The surface treated here asks a binder to do two things at once. The target is low molecular weight phosphotyrosine protein phosphatase from Endopterygota, an enzyme that removes phosphate from tyrosines in other proteins. Its binding site mixes exposed aromatic rings and a few greasy side chains with charges of both signs. A binder therefore has to cover the rings without burying charges that lack partners, and set its own charges opposite the right ones. The structures and the affinity changes described below are all computed, the latter from how favorably a structure prediction model rated each variant's interface, and nothing was measured.

Target sequence: MAEVNLFQRHRYLSANYSENRTVQMADKKKALFICLGNICRSPIAEAVFLKTIREAGVADQWEVDSAAIGGWHVGNLPDHRALATMKKHELPYENRARQITKNDFNHYDYIFGMDQENMSDLKSRAPKGSKAKQLFLGDYDTDAPGKIIRDPYYDQGSEGFEQCYVQCVRCCKGFLEKVERGEL

Starting binder sequence: QDFFDGFSDEEKDKLKKILKKLIKIFDKIIKKLRKKGEKKGEDEEEKKILQALHEMAYLLKRMLVKLEAQ

Folding the sequences together gives this model.
Amino acid sequence: MAEVNLFQRHRYLSANYSENRTVQMADKKKALFICLGNICRSPIAEAVFLKTIREAGVADQWEVDSAAIGGWHVGNLPDHRALATMKKHELPYENRARQITKNDFNHYDYIFGMDQENMSDLKSRAPKGSKAKQLFLGDYDTDAPGKIIRDPYYDQGSEGFEQCYVQCVRCCKGFLEKVERGEL
Amino acid sequence: QDFFDGFSDEEKDKLKKILKKLIKIFDKIIKKLRKKGEKKGEDEEEKKILQALHEMAYLLKRMLVKLEAQ
């Protein structure tokens, strides 16, 4: 969790710059992207959403992270094919895999699963009465609403990682548009 | 949830440890075979074996996820 300190400093600095208001502590929206292992899909979704909010000029209003359902990759960098895909699309990424915690369900406003197994796993892990809305990321794809973001981990080659990237771009844009219209 | 109801906490802990080890072993085997296939193609039997290994690794992961949910 050492990397979290850098993001906390950015939130703090942003608050000090924005017209001397205390908006930053209470008003940041918090999104968590989930997949089974946190080395293929959710790092790409996280990186894409960070770019999406930066390009929309609202990055200072968001806290963004990713995590895994399962713990077998904790501490690892993303799959080399995910890293290559993010590098190809100029998405900086330095995070390592972590496993979702019960506190994540009370900390984040939005927790995204990539497929129906992720959604089922999120439902079973969420504490009763927890804050987070559990959302299926594919629902926000303006071209193909409801389509899963398939796990490319067992693929040969990198094409499934590129398809994940393309889906994440559409889904993150569609989601952010709905939030900005007050629909979420 | 009910899938493991007949297991003691000690049995569940032992099974979690075994599953974690098996997941690592299967993923290493799959990575080696996938790299071989990427350099030179695979025949039909090798494709079937690799697919079966993927399915087995996935089921081991599903078992661990279900155990950890309880």
């Amino acid at each position: 969790m050492a990397e979290v300190n850098l993001f906390q400093r950015h939130r703090y600095l942003s608050a000090n710059y924005s017209e001397n208001r205390t908006v930053q502590m209470a008003d940041k929206k918090k999104a968590l992207f989930i997949c089974l292992g946190n080395i293929c899909r959710s790092p790409i979704a996280e990186a894409v959403f960070l770019k999406t909010i930066r390009e929309a000029g609202v990055a200072d209003q968001w806290e963004v992270d990713s995590a895994a359902i399962g713990g077998w990759h904790v501490g690892n960098l993303p799959d080399h094919r995910a890293l290559a895909t993010m590098k190809k699309h100029e998405l900086p990424y330095e995070n390592r895999a972590r496993q979702i915690t019960k506190n994540d369900f009370n900390h984040y406003d939005y927790i995204f699963g990539m497929d129906q197994e992720n959604m089922s796993d999120l439902k079973s892990r969420a504490p009763k009465g927890s804050k987070a809305k559990q959302l299926f990321l594919g629902d926000y794809d303006t071209d193909a609403p409801g389509k899963i973001i398939r796990d490319p981990y067992y693929d040969q080659g990198s094409e499934g990682f590129e398809q994940c990237y393309v889906q994440c771009v559409r889904c993150c844009k569609g989601f952010l548009e709905k939030v900005e219209r007050g629909e979420l | 949830q009910d899938f493991f109801d007949g297991f003691s906490d000690e049995e569940k802990d032992k099974l979690k440890k075994i599953l974690k080890k098996l997941i690592k072993i299967f993923d290493k085997i799959i990575k080696k075979l996938r790299k071989k296939g990427e350099k030179k193609g695979e025949d039909e039997e090798e494709k079937k074996i690799l697919q079966a290994l993927h399915e087995m690794a996935y089921l081991l992961k599903r078992m661990l996820v279900k155990l950890e949910a309880q």

The starting binder, a 70-residue minibinder, met the target with two helices. On helix 1, Ile23 lay against the target's Trp72, Asp27 hydrogen-bonded to its Tyr153, Ile30 touched its Tyr154, and Arg34 sat beside its Arg81. On helix 2, Ala57 and His54 touched the target's Tyr154, Tyr58 covered its Leu36, and Lys61 reached both Trp72 and Tyr154. Farther along, Arg62 paired with the target's Asp121 and Glu68 with its Arg125, while Leu64 and Val65 rested on Trp72. This design was the first baseline.

The first mutant carried two changes, Glu38 to Tyr on helix 1 and Arg62 to Glu on helix 2. Together they were expected to reduce affinity. Residue 38 only grazed the target's Gln156 before and after. At 62, the baseline's Arg had formed a salt bridge with the target's Asp121, whereas the new Glu faced both Asp121 and Glu117, acid against acid. That repulsion probably accounts for some of the loss, though the two changes were not separated. The baseline stayed as it was.

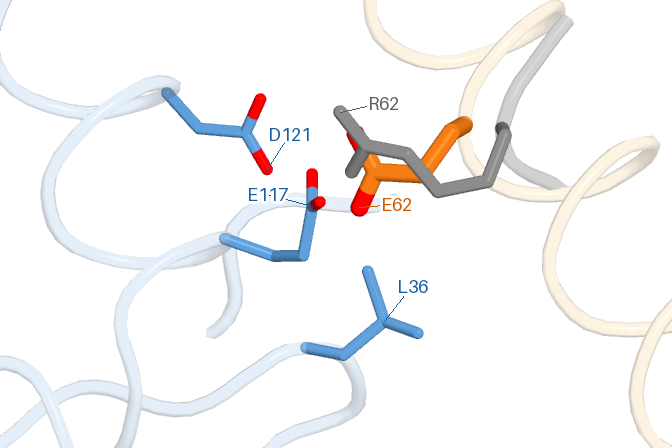
Close-up of the binder's Arg62 to Glu change, with the old side chain gray, the new one orange, and the target's Leu36, Glu117 and Asp121 blue. Throughout, dashed lines are the polar contacts of just the one model drawn; only those that persist from model to model count as bonds in the text.

The next mutant combined Arg34 to Trp with Glu38 to Lys, both on helix 1. A reduced affinity was predicted. Arg34 had hydrogen-bonded to the backbone of the target's Tyr153 while lying against Arg81, a neighbor of the same charge. Trp34 gave up both contacts and rested on Gln156 instead, and Lys38 found no lasting partner. The lost hydrogen bond may have mattered more than the awkward pairing of two arginines. The baseline was kept.

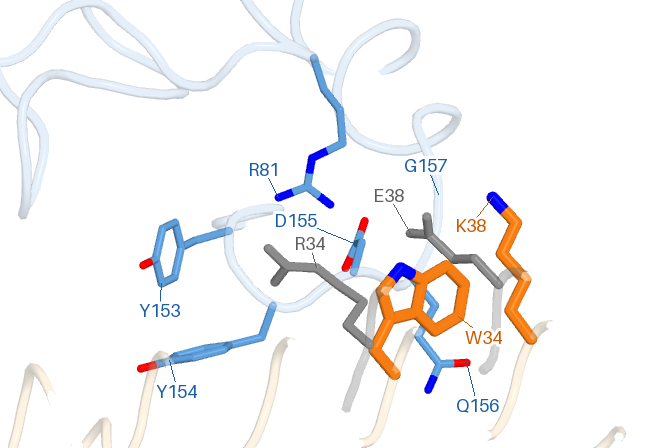
Close-up of the binder's Arg34 to Trp and Glu38 to Lys changes, with the target's Arg81, Tyr153, Tyr154, Asp155, Gln156 and Gly157.

Three changes came next: Glu38 to Asp on helix 1, with Lys61 to Gln and Ala69 to Leu on helix 2. This mutant, too, was expected to reduce affinity. Two of its changes added contacts, since Asp38 hydrogen-bonded to the target's Gln156 and Leu69 covered Ser124 and Arg125. Gln61, however, kept Trp72 but lost the hydrogen bond to Tyr154, and the binder's Glu42 let go of Gln156. Perhaps neutral Gln was a poor stand-in for the longer, charged Lys, but three changes at once leave that open. The baseline did not move.

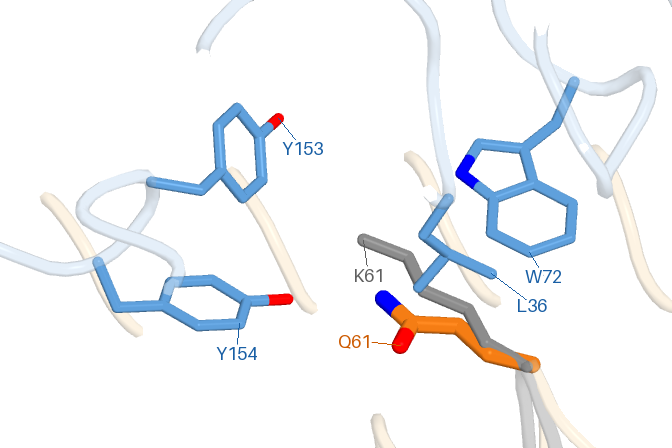
Close-up of the binder's Lys61 to Gln change, with the target's Leu36, Trp72, Tyr153 and Tyr154.

Lys61 to Ile and Glu68 to Gln, both on helix 2, made up the following mutant. It was expected to reduce affinity strongly. In the baseline, Lys61 touched the target's Trp72 and hydrogen-bonded to Tyr154, while Glu68 hydrogen-bonded to Gln99 and formed a salt bridge with Arg125. For the mutant, the model could not place the binder with confidence, so there are no new contacts to compare. Both changes removed a charge, which may be part of the reason. The baseline was retained.

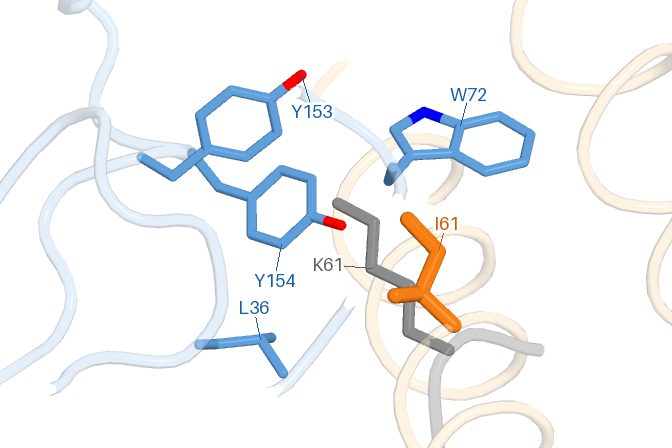
Close-up of the binder's Lys61 to Ile change, with the target's Leu36, Trp72, Tyr153 and Tyr154.

Another mutant paired Asp27 to Asn on helix 1 with Glu42 to Gln in the loop between the helices. Predicted affinity was essentially unchanged. Asn27 kept the hydrogen bond to the target's Tyr153, though it lay less closely against the ring, and Gln42 kept the one to Gln156. Each change swapped an acid for its amide, of nearly the same size and still able to hydrogen-bond, which probably explains the small effect. With nothing gained, the baseline stood.

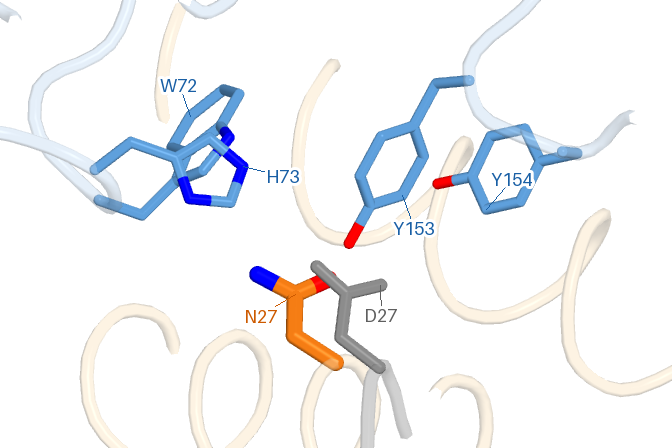
Close-up of the binder's Asp27 to Asn change, with the target's Trp72, His73, Tyr153 and Tyr154.

Then came Asp27 to Ile and Arg34 to Tyr on helix 1, together with Glu68 to Gln on helix 2. The combination was expected to reduce affinity by a large margin. Ile27 moved onto the target's Trp72 and lost the hydrogen bond to Tyr153. Tyr34 left Arg81 and hydrogen-bonded to the backbone of Gln156, and Gln68 kept only a hydrogen bond to Arg125 where there had been a salt bridge. Ile cannot make a side-chain hydrogen bond, a likely part of the cost, but the shares of the three changes are unknown. The baseline remained.

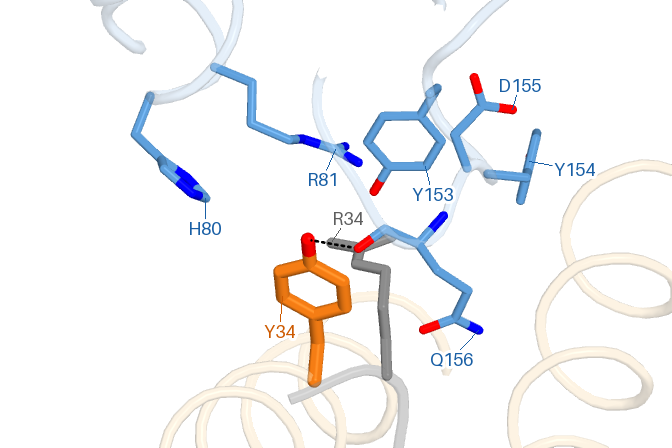
Close-up of the binder's Arg34 to Tyr change, with the target's His80, Arg81, Tyr153, Tyr154, Asp155 and Gln156.

Two helix 1 changes followed, Ile30 to His and Glu38 to Asn. This mutant was expected to enhance affinity, and it became the new baseline. His30 still lay against the target's Tyr154, as Ile30 had, while Asn38 made no lasting contact. Elsewhere, the binder's Asp27 now touched Tyr154 as well, and its Arg62 added a salt bridge with Glu117. A side chain both aromatic and polar may suit a tyrosine better than a purely greasy one, although the change at 38 could have contributed.

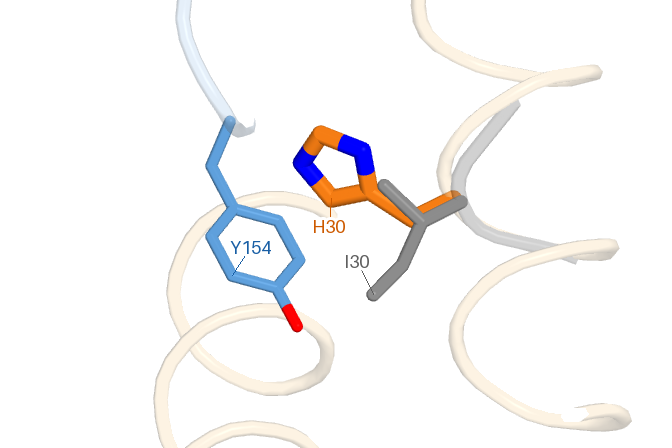
Close-up of the binder's Ile30 to His change, with the target's Tyr154.

From that baseline, one mutant took His30 back to Ile on helix 1, and added Ala57 to Leu on helix 2 and Gln70 to Ser at the chain's end. Affinity was expected to fall. Ile30 now had no lasting contact, Leu57 touched the target's Tyr154 just as Ala57 had, and residue 70 was free of the target throughout. Asp27 also lost its hold on Tyr154, and Arg34 its hydrogen bond to the backbone of Tyr153. The loss of His30 is the likeliest cause, but not an isolated one. The baseline still carried His30 and Asn38.

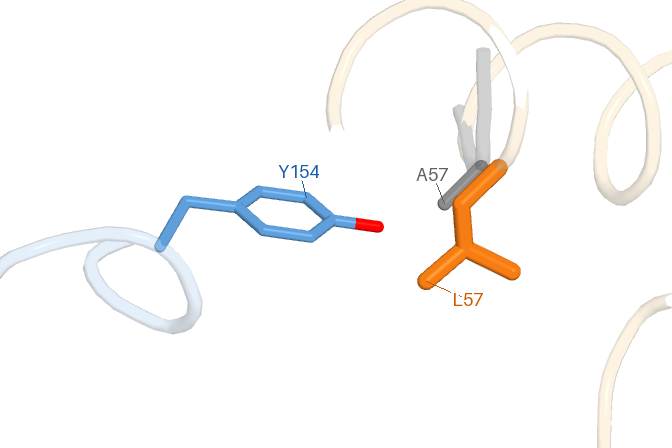
Close-up of the binder's Ala57 to Leu change, with the target's Tyr154.

Asp27 to Glu on helix 1 was then joined to Lys61 to His on helix 2. A large reduction in affinity was predicted. In this baseline, Asp27 hydrogen-bonded to both Tyr153 and Tyr154 of the target, and Lys61 bridged Trp72 and Tyr154. The model gave no trustworthy placement for the mutant, so its contacts cannot say which change did the harm. The baseline was unchanged.

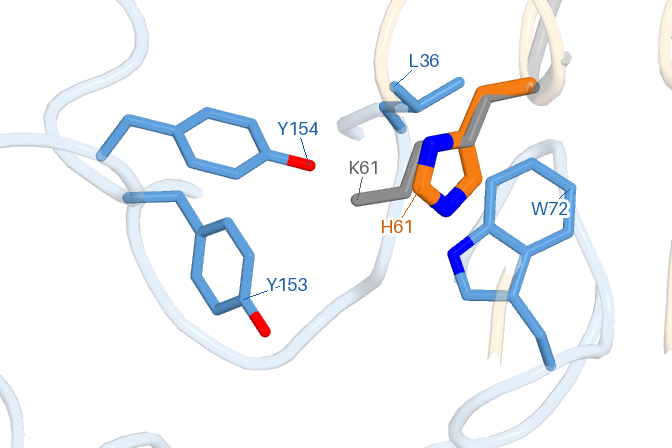
Close-up of the binder's Lys61 to His change, with the target's Leu36, Trp72, Tyr153 and Tyr154.

The next pair, Asp27 to Tyr and Lys35 to Asn, lay wholly on helix 1. Affinity was expected to be reduced strongly. Tyr27 touched the target's His73 and Tyr153 but formed neither of Asp27's hydrogen bonds. Arg34 gained a salt bridge with the target's Asp79, while Arg62 lost the one with Glu117. Residue 35 made no lasting contact in either form, so suspicion falls on 27, where the much bulkier Tyr may have fitted poorly. The baseline held.

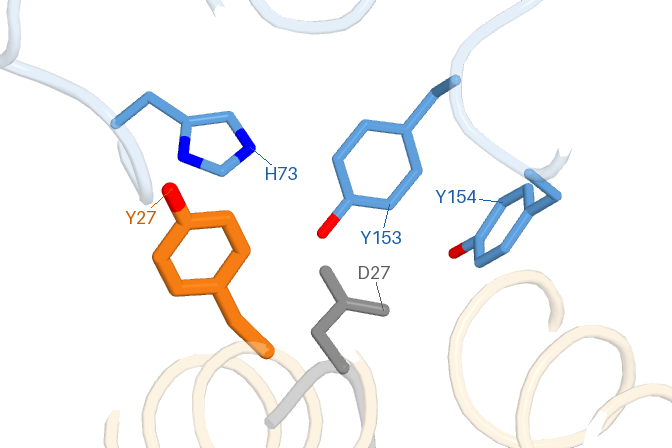
Close-up of the binder's Asp27 to Tyr change, with the target's His73, Tyr153 and Tyr154.

Arg62 to Lys and Glu68 to Gln, both on helix 2, formed another mutant. It was expected to reduce affinity greatly. Lys62 kept the salt bridge with the target's Asp121 but merely touched Glu117, which Arg62 had also paired with. Gln68 lost the salt bridge with Arg125 and only brushed Gln99. Being neutral, Gln could not replace Glu opposite an arginine, and this may have cost more than the milder change at 62. The baseline was not replaced.

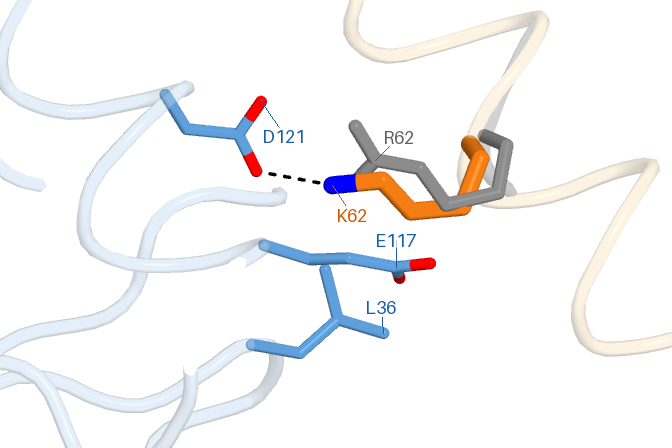
Close-up of the binder's Arg62 to Lys change, with the target's Leu36, Glu117 and Asp121.

Two neighbors on helix 2 changed next, Tyr58 to His and Lys61 to Tyr. The pair was expected to reduce affinity severely. Tyr58 had covered the target's Leu36, and Lys61 had served Trp72 and Tyr154. Here again the modelled binder had no reliable position, so the contacts offer no explanation. The baseline carried on.

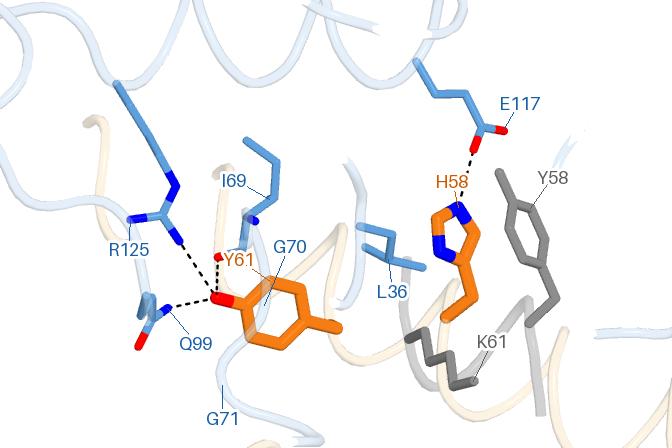
Close-up of the binder's Tyr58 to His and Lys61 to Tyr changes, with the target's Leu36, Ile69, Gly70, Gly71, Gln99, Glu117 and Arg125.

The same two positions were altered differently in the mutant with Tyr58 to Trp and Lys61 to Val. A large loss of affinity was predicted, again without a dependable placement of the binder. Trp58 remained aromatic, but Val61 could neither carry a charge nor hydrogen-bond through its side chain to the target's Tyr154. That may be part of the problem, though the pair was never split. The baseline was left alone.

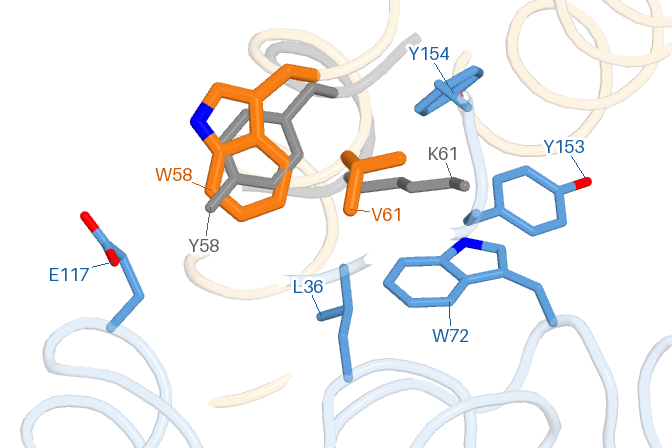
Close-up of the binder's Tyr58 to Trp and Lys61 to Val changes, with the target's Leu36, Trp72, Glu117, Tyr153 and Tyr154.

Three helix 2 changes were then made together: Leu50 to Phe, His54 to Asn and Ala57 to Leu. They were expected to enhance affinity, and the mutant became the baseline. Phe50 settled against the target's Gln156, which Leu50 had only grazed. Asn54 and Leu57 both stayed on Tyr154, and His30 now reached Tyr153 too. In exchange, Asp27 kept its hydrogen bond to Tyr153 but let go of Tyr154. The larger nonpolar side chains at 50 and 57 may have covered more surface, but no single change can be credited.

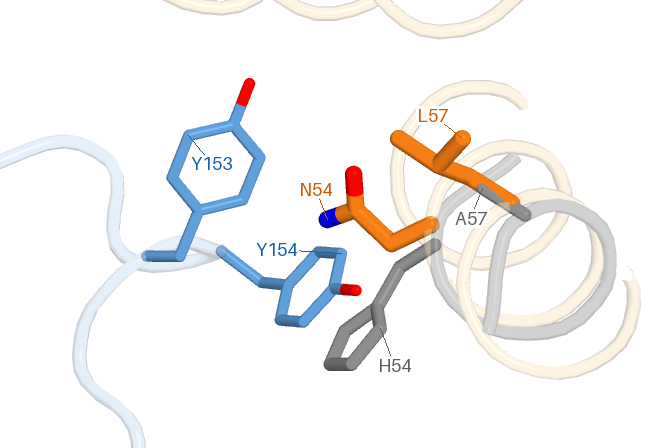
Close-up of the binder's His54 to Asn and Ala57 to Leu changes, with the target's Tyr153 and Tyr154.

On this baseline, Asp27 to Glu on helix 1 was combined with Lys61 to Gln on helix 2. The result was an expected reduction in affinity. Glu27 hydrogen-bonded to the target's His73 and Tyr153, and Gln61 kept Trp72 and the hydrogen bond to Tyr154. Yet Gln61 and Tyr58 both came away from Leu36, which may have exposed some greasy surface. The added hydrogen bonds did not make up the difference, and the contacts do not fully show why. The baseline was kept.

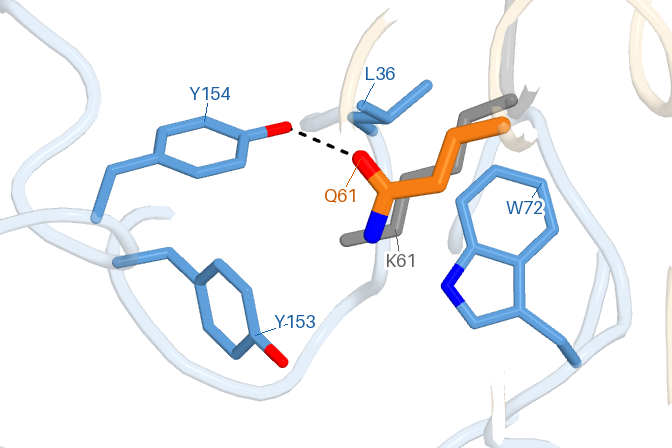
Close-up of the binder's Lys61 to Gln change, with the target's Leu36, Trp72, Tyr153 and Tyr154.

The best design overall was therefore the baseline carrying His30, Asn38, Phe50, Asn54 and Leu57. It was expected to enhance affinity relative to the starting binder, and its interface was modelled with confidence.

Final binder sequence: QDFFDGFSDEEKDKLKKILKKLIKIFDKIHKKLRKKGNKKGEDEEEKKIFQALNEMLYLLKRMLVKLEAQ

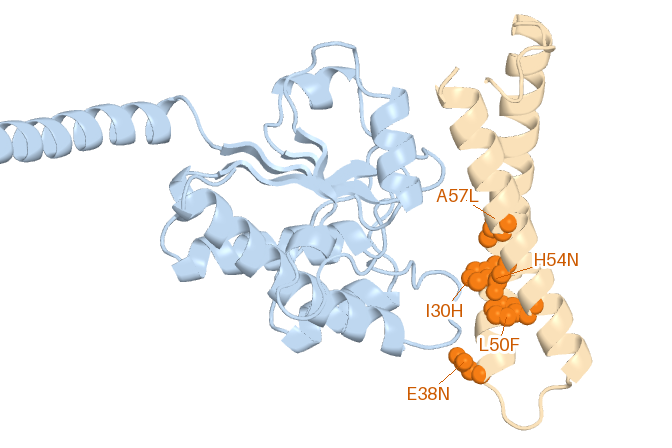
The whole final complex, with the target pale blue, the binder pale orange, and the side chains that differ from the start shown as orange spheres.

For this target, the predictions favored a binder that covered the rings while keeping its polar contacts. Against Trp72, the final design used Ile23, Leu64 and Val65, none of which was varied. Facing Tyr153 and Tyr154, His30 and Leu57 sat in the best design, although Leu57 also appeared in a losing mutant that had lost His30. Position 27 favored a short side chain able to hydrogen-bond: Asp and Asn were about equal, while the mutants with Ile, Tyr or Glu there all fared worse.

Position 61 favored Lys, whose long chain touched Trp72 and whose polar end reached Tyr154. Every mutant that replaced it was predicted to be weaker, with Gln less damaging than Ile, His, Tyr or Val, though always alongside other changes. Position 58 favored Tyr over Leu36, on thinner evidence, since both replacements came with a change at 61.

Among the charges, the predictions favored Arg at 62, facing Asp121 and Glu117, and Glu at 68, near Arg125 and Gln99. An acid at 62 is best avoided, and so, it seems, is a neutral Gln at 68, though neither was tested alone. Arg34 also looked worth keeping despite its proximity to Arg81, since the mutants with Trp or Tyr there fared worse. In general, it seems wise to avoid trading a paired charge or a hydrogen bond for grease or bulk, and to remember that an added contact does not guarantee a better predicted affinity.